A minibinder against a DUF6074 family protein

The binder covers a mostly helical face of a DUF6074 family protein from Phyllobacteriaceae, where aromatic and methionine side chains lie among arginines and other polar residues. The starting design, 94 residues long, meets this face mainly with its third and fourth helices, with some help from the second. All structures and outcomes described here come from computation, and none has been checked by experiment.

Target sequence: MQSTVTAFPLSRQQKLVRGIADVLRCKRGDDATLFWRDAAKALMQNLIARGVDARSAQDEVRGLFYAVMGEMEADVQAQKGRAPF

Starting binder sequence: MVDLKKLYKRLKKKGKSLSEEDLKEYEKEAGKFFLEVAKKRGLEGVSFLELYVNTFRAMATSVFKYSESPEEAAERIKEMAEELIERIEKALKQ

A model of the two together, with the target as the first chain:
């Protein structure tokens, strides 16, 4: 189907979201920071290479980040229960 | 004070002479800008703040590469910073 391009929302790829969240859970400080920065830049480059316009690619990477943070936030709340932080 | 609009204008004048180090300069200054905004909102010490900073830096690199004017870039930068800050504040109020 060469005449139709379907958007491929990164934020709905549960395996990708969970995979990134799992990696970030295992990383601390600078290692987590470096991992995410490099991943986000690679995803931007990949989306643009696939023909996604820059603004749409930014929205996709931002949406993916929100999904990853949501996964990590749910995990923190389940572990802490009633504790603040 | 970080002035990303002024930096954008300066770096874009380089055209084909623009280096990877110049792009890293913009990225680093964008991170400082976001940190300043976060600090003014009382968000120092939030456990995930560095991940938000690095998401902002990655997106700021694309703002630099793909914006058509300093005004477009500045508007997009402000828009993205507001969205990320609102996300952090919402998470803290749970």
């Amino acid at each position: 189907m060469q005449s139709t391009v379907t958007a491929f929302p990164l934020s709905r790829q549960q395996k990708l979201v969970r995979g990134i969240a799992d990696v970030l859970r295992c990383k601390r400080g600078d290692d987590a920071t470096l991992f995410w920065r490099d991943a986000a830049k690679a995803l931007m480059q990949n989306l643009i290479a696939r023909g996604v316009d820059a603004r749409s690619a930014q929205d996709e990477v931002r949406g993916l980040f929100y999904a990853v943070m949501g996964e990590m936030e749910a995990d923190v709340q389940a572990q802490k229960g009633r504790a603040p932080f | 004070m970080v002035d990303l609009k002024k930096l954008y204008k300066r770096l874009k004048k380089k055209g084909k002479s623009l280096s990877e180090e110049d792009l890293k300069e913009y990225e680093k200054e964008a991170g400082k800008f976001f940190l300043e905004v976060a600090k003014k909102r009382g968000l120092e010490g939030v456990s995930f703040l560095e991940l938000y900073v690095n998401t902002f830096r990655a997106m700021a690199t694309s703002v630099f590469k793909y914006s058509e004017s300093p005004e477009e870039a500045a508007e997009r930068i402000k828009e993205m910073a507001e969205e990320l800050i609102e996300r952090i504040e919402k998470a803290l109020k749970q």

Each step mutates the current lead, the best binder so far, and is judged against it.

Step 1. Ala58→Gly/Lys65→Glu is predicted to render the binder more potent at binding the target. Ala58, in helix 3, only grazes target Arg37, and glycine lies lightly against target Thr33, Trp36 and Arg37. Position 65 makes no lasting contact in either form. Binder Asn54 gains packing on target Gly29, and binder Met59 on target Trp36. Losing the methyl group may let the helix settle closer, although the charge reversal could also contribute. Both mutations are carried forward.

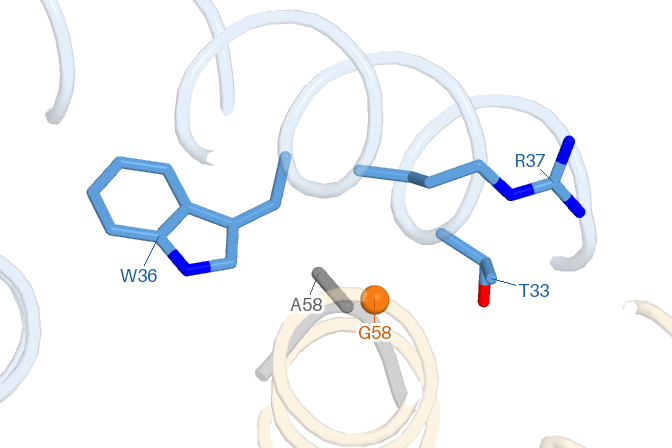
Ala58→Gly beside target Thr33, Trp36 and Arg37, with the old binder laid onto the new pose, the old side chain gray, the new one orange and target residues blue. These views use one predicted model apiece and draw its polar contacts as dashes; a bond that most other predictions lack is treated as absent in the text.

Step 2. In this binder, Leu51→Phe is not expected to alter binding. Leucine, in helix 3, rests on target Met72, and the larger ring also reaches target Met69 and Phe85. The extra hydrophobic contact brings no clear benefit, so the lead stays.

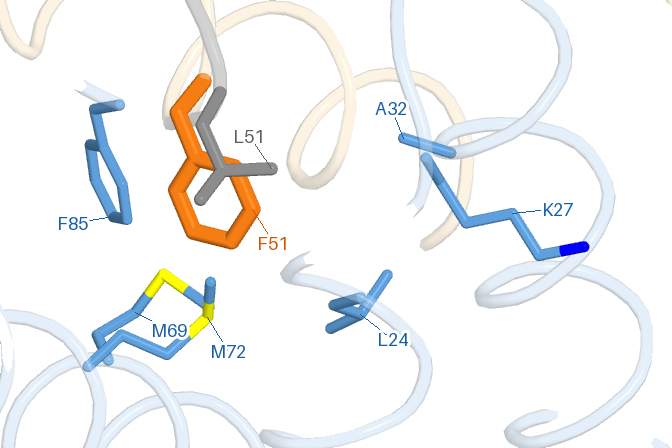
Leu51→Phe with target Met69, Met72 and Phe85.

Step 3. Gly58→Gln/Leu84→Phe yields a binder predicted to grip the target far less firmly than the current lead. The model cannot place it with confidence, so there are no new contacts to read. Glutamine may crowd target Thr33, Trp36 and Arg37, or phenylalanine may be too large where Leu84, in helix 4, meets target Phe65 and Tyr66.

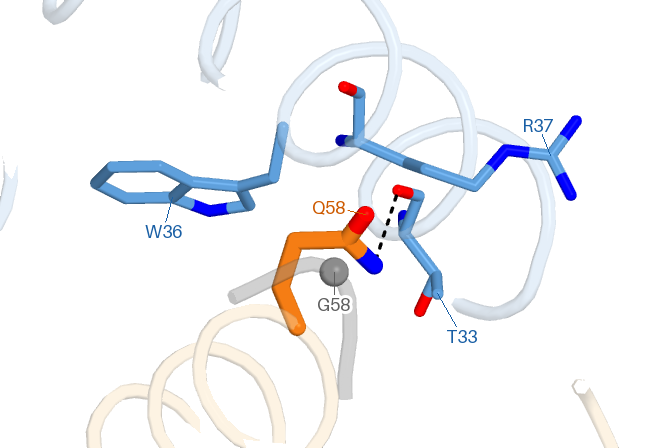
Gly58→Gln with target Thr33, Trp36 and Arg37.

Step 4. Ala91→Ser leaves the binder's predicted potency about where it was. Serine, late in helix 4, keeps the backbone hydrogen bond to target Gln77 and adds another, but gives up alanine's packing on target Glu73. A salt bridge from binder Glu72 to target Arg55 also goes. The gain and losses may cancel, and Ala91 stays.

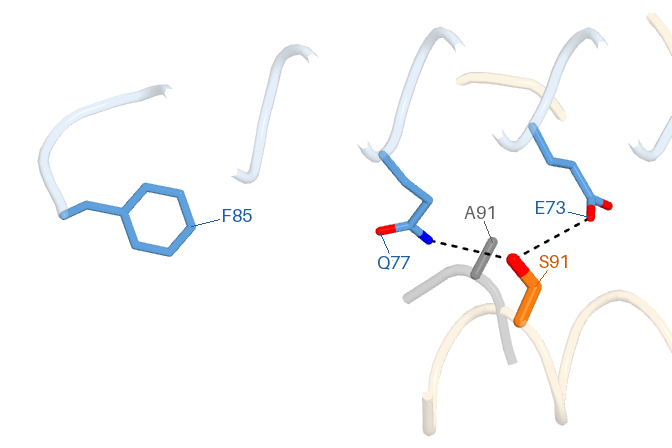
Ala91→Ser with target Glu73, Gln77 and Phe85.

Step 5. Gly58→Gln/Leu84→Val reduces predicted binding. Again no reliable pose emerges. Binder position 84 now shrinks instead of growing, so suspicion falls on the glutamine shared with step 3, though neither pair isolates it.

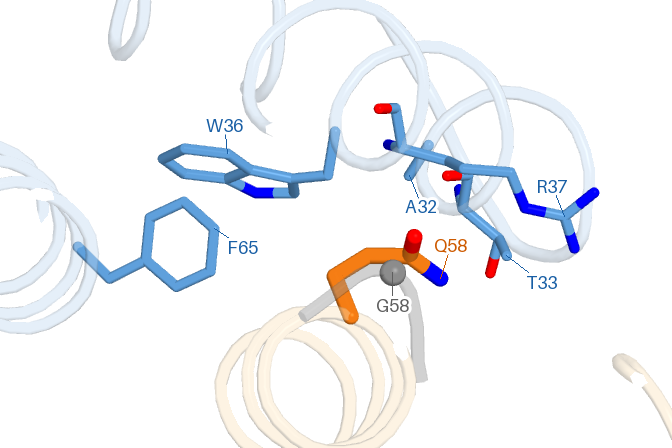
Gly58→Gln with target Ala32, Thr33, Trp36, Arg37 and Phe65.

Step 6. Thr55→Ile/Gly58→Lys gives a much weaker predicted grip. In the lead, Thr55 in helix 3 nestles against target Trp36, Phe65 and Met69, while the mutant's placement is too uncertain to interpret. Lysine would bring both bulk and positive charge close to target Arg37, a plausible cause.

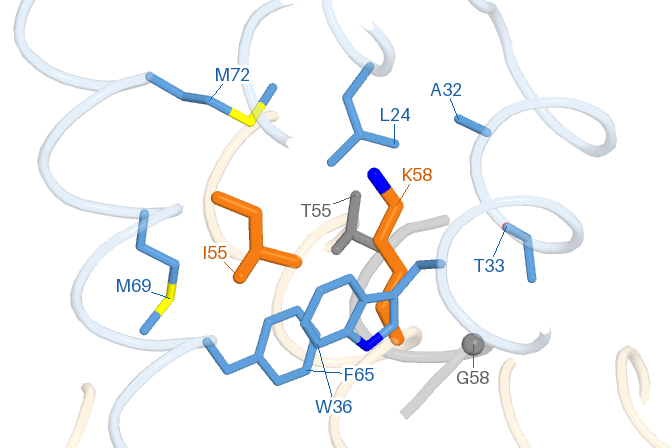
Thr55→Ile/Gly58→Lys with target residues including Thr33, Trp36, Phe65 and Met69.

Step 7. Val63→Leu makes the binder neither more nor less potent in the prediction. The longer side chain, in helix 3, turns a glancing contact with target Gln58 into real packing, while binder Leu84 loses contact with target Tyr66. Covering a polar residue with hydrocarbon probably earns little, and the lead is unchanged.

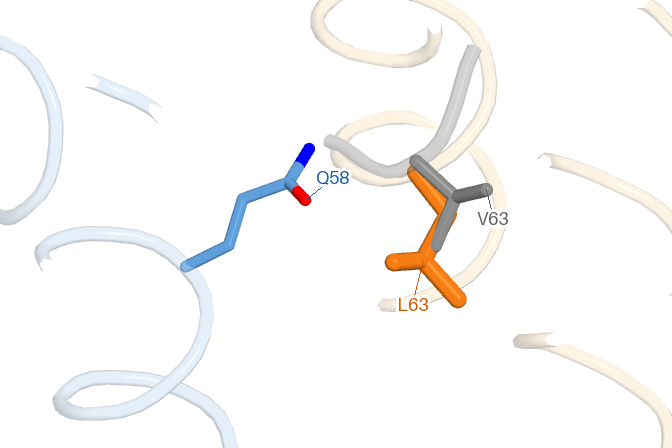
Val63→Leu with target Gln58.

Step 8. Glu83→Asp/Lys90→His has no clear effect on computed binding. Both positions lie in helix 4. Aspartate packs against target Tyr66 and hydrogen-bonds to it just as glutamate does, and position 90 has no persistent partner before or after. Neither mutation is kept.

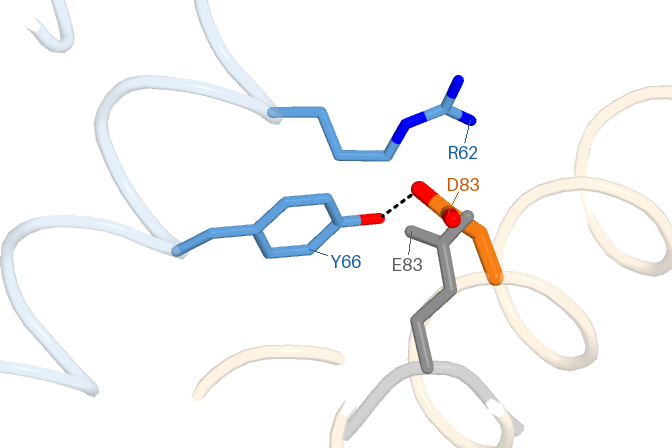
Glu83→Asp with target Arg62 and Tyr66.

Step 9. Thr55→Leu/Glu79→Val yields a binder expected to hold the target about as firmly as the current lead. Leucine retains target Phe65 and Met69 and trades target Trp36 for Leu24, so this hydrophobic site appears to accept a larger occupant. Valine, in helix 4, forfeits Glu79's salt bridge to target Arg62. The two effects could offset each other or both be small, and the lead stands.

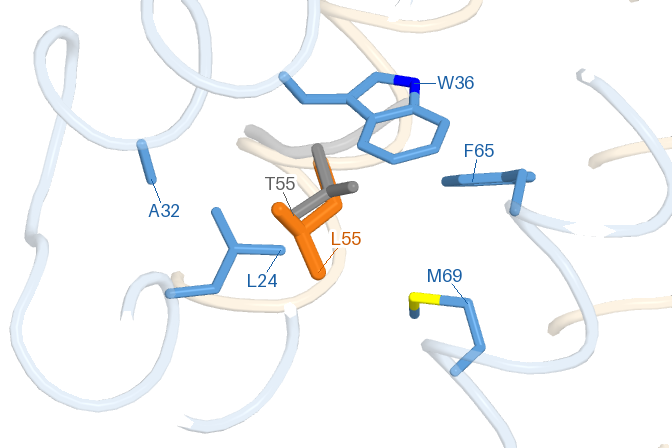
Thr55→Leu with target Leu24, Trp36, Phe65 and Met69.

Step 10. Phe48→Lys/Thr55→Ile leaves modelled potency essentially unchanged. Phe48, in helix 3, lies against target Val76, whereas lysine only brushes that area. Isoleucine contacts target Leu24, Trp36 and Phe65. The pair is not kept, but isoleucine's acceptance here points toward Lys58 as the problem in step 6.

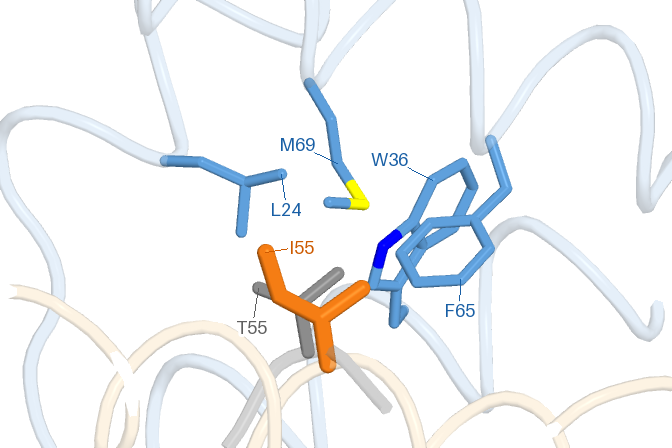
Thr55→Ile with target Leu24, Trp36, Phe65 and Met69.

Step 11. Asn54→Ile/Gly58→Gln is predicted to reduce binding. Asn54, in helix 3, packs against target Gly29 and makes a backbone hydrogen bond with target Thr33; isoleucine keeps neither. Glutamine does pack against target Trp36 and Arg37, but binder Met59 loses target Trp36 and Val61, and binder Leu84 loses target Phe65. This looks like added bulk propping the helices apart, though either mutation could be responsible.

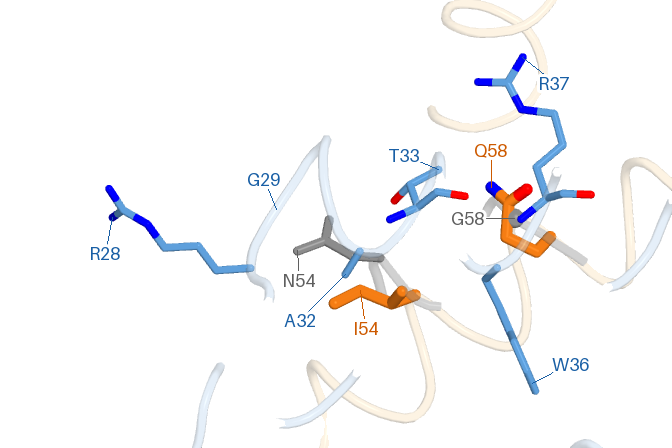
Asn54→Ile/Gly58→Gln with target Gly29, Thr33, Trp36 and Arg37.

Step 12. Leu51→Tyr yields a binder predicted to grip more firmly than the current lead. Tyrosine keeps target Met72 and extends to target Val76, although binder Glu83 loses its hydrogen bond to target Tyr66. Since phenylalanine brought no gain, the hydroxyl probably matters, perhaps by suiting the ring to a partly exposed edge of the interface; no hydrogen bond from it is evident. Tyr51 is carried forward.

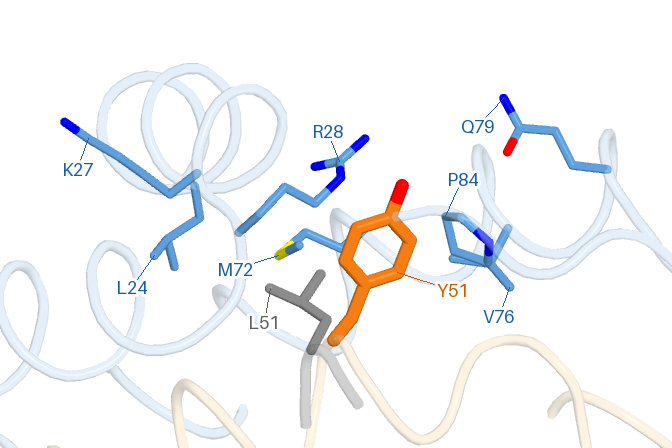
Leu51→Tyr with target residues including Leu24, Met72 and Val76.

Step 13. Gly58→Asn/Glu83→Met renders the binder far less potent by prediction. No dependable pose remains. Methionine replaces a glutamate that lies against target Tyr66, which may matter, but this is also another setback involving a larger side chain at binder position 58.

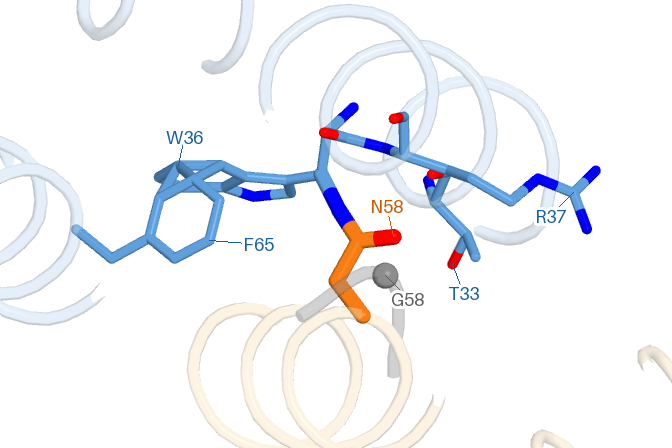
Gly58→Asn with target Thr33, Trp36, Arg37 and Phe65.

Step 14. Arg57→Lys/Leu84→Val boosts predicted binding. Lysine, in helix 3, rests on target Thr33 as arginine did. Valine keeps target Phe65 and exchanges target Met69 for Tyr66. Binder Tyr52 gains target Val76 and binder Met80 gains target Tyr66, while salt bridges to target Asp59 and Arg62 disappear. Better nonpolar packing may outweigh those losses, but the credit belongs to the pair, and both are carried forward. Valine's presence here further implicates Gln58 in step 5.

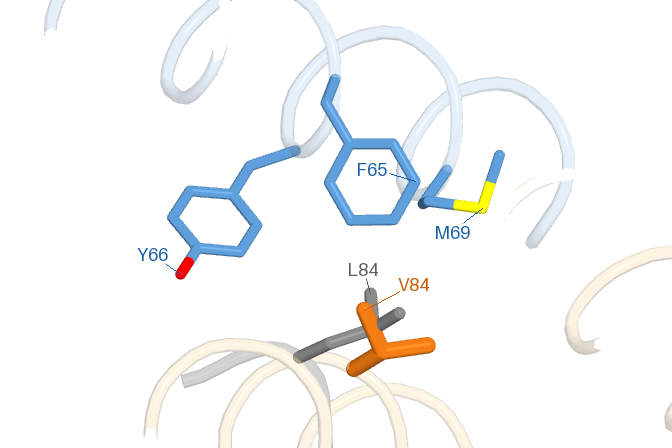
Leu84→Val with target Phe65, Tyr66 and Met69.

Step 15. Glu20→Gln/Asn54→Thr greatly loosens the modelled grip. Removing the charge from Glu20, in helix 2, reduces its salt bridge with target Arg37 to a hydrogen bond. Threonine preserves asparagine's contacts with target Gly29 and Thr33, but binder Thr55 loses target Leu24, and binder Arg87 loses its hydrogen bond to the backbone of target Tyr66. The lost charge pairing is a likely contributor, though threonine may also disturb the fit.

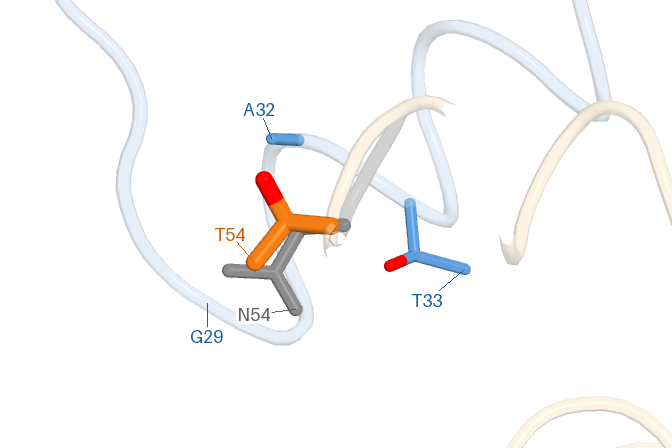
Asn54→Thr with target Gly29, Ala32 and Thr33.

Step 16. Glu27→Leu/Phe56→Gln is expected to make the binder much less potent. Glu27, in helix 2, lies against target Thr33 and forms a salt bridge with target Arg37; leucine hardly reaches either. In helix 3, glutamine still meets target Phe65, but puts a polar amide where an aromatic ring was. Either mismatch could explain the drop.

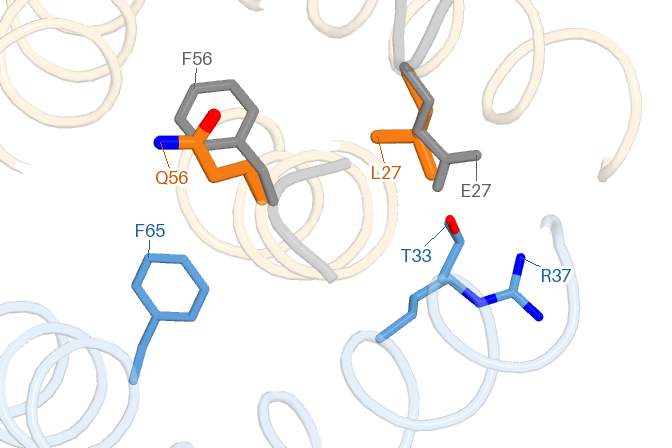
Glu27→Leu/Phe56→Gln with target Thr33, Arg37 and Phe65.

Step 17. Met59→Gln/Glu79→Lys strengthens computed binding. Met59, in helix 3, spreads across target Trp36, Val61, Arg62 and Phe65. Glutamine keeps only the Phe65 packing but hydrogen-bonds to Trp36, whose ring nitrogen is a natural donor for an amide oxygen. Position 79 just skims target Tyr66 in both forms, and binder Arg76 no longer sits against the like charge of target Arg62. The new bond and the eased repulsion may both help. Both mutations are carried forward.

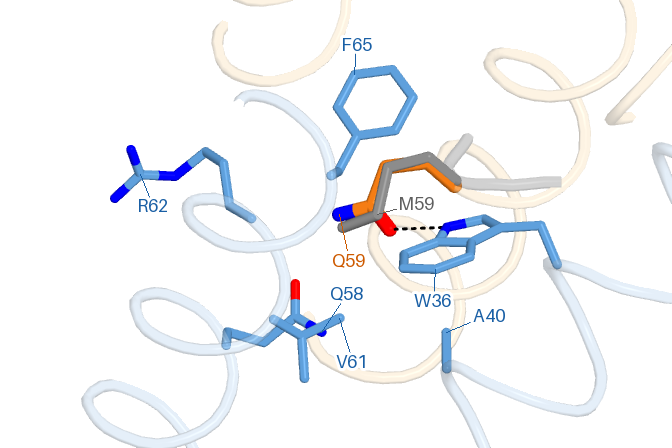
Met59→Gln with target Trp36, Val61, Arg62 and Phe65.

Step 18. Gln59→Met/Ser62→Leu yields a binder predicted to grip far less firmly than the current lead. Methionine keeps target Phe65 but loses the hydrogen bond to target Trp36. Leucine, also in helix 3, abandons serine's hydrogen bond to target Gln58 and presses on target Met44 and Val61, and the binder shifts position. Since earlier leads carried Met59, leucine's bulk is the likelier cause of the shift.

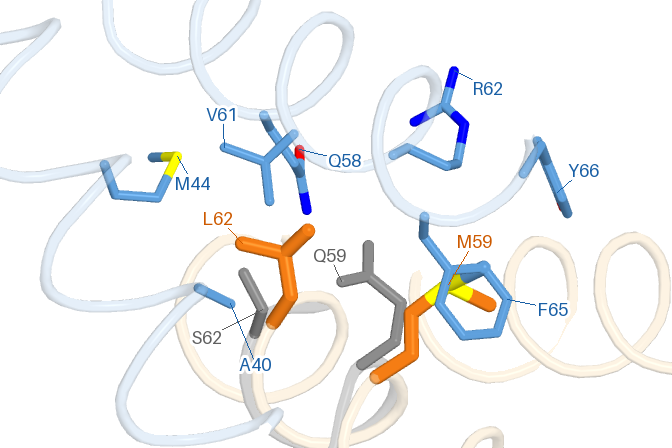
Gln59→Met/Ser62→Leu with target Met44, Gln58, Val61 and Phe65.

The best design overall is the one from step 17, carrying Leu51→Tyr/Arg57→Lys/Ala58→Gly/Met59→Gln/Lys65→Glu/Glu79→Lys/Leu84→Val. Its interface is modelled with confidence, and its predicted binding is far better than that of the starting design.

Final binder sequence: MVDLKKLYKRLKKKGKSLSEEDLKEYEKEAGKFFLEVAKKRGLEGVSFLEYYVNTFKGQATSVFEYSESPEEAAERIKKMAEEVIERIEKALKQ

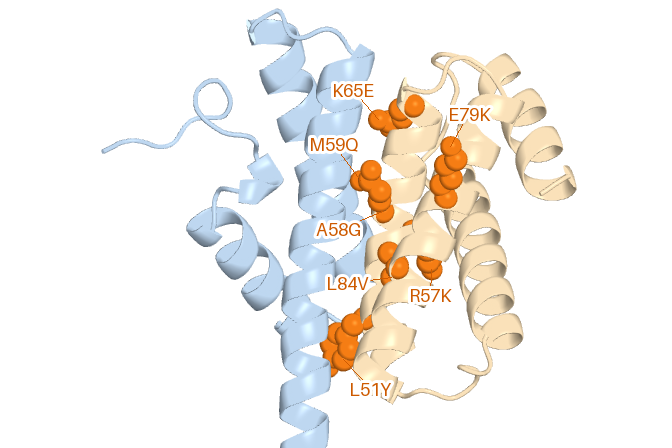
The final complex, with the target pale blue, the binder pale orange and side chains that differ from the start as orange spheres.

The predictions favor a close-fitting helix 3 over the target's hydrophobic patch. Binder Tyr51 and Tyr52 cover target Met72, with Tyr52 also reaching Met69 and Val76. Binder Thr55 sits among target Leu24, Trp36, Phe65 and Met69, where leucine and isoleucine also seem acceptable. Binder Phe56 and Val84 supply nonpolar cover for target Phe65, and binder Glu83, Val84 and Arg87 lie against target Tyr66.

Around this patch, the predictions favor matched polar partners: acidic binder residues at 20 and 27 for target Arg37, binder Asn54 by target Gly29 and Thr33, binder Gln59 for target Trp36, and a small serine at binder position 62 for target Gln58. The clearest thing to avoid is bulk at binder position 58, since every design that replaced its glycine was predicted to bind worse. Removing the acids facing target Arg37 or enlarging binder Ser62 also looks risky. These warnings all rest on paired mutations, so they are inferences about individual positions.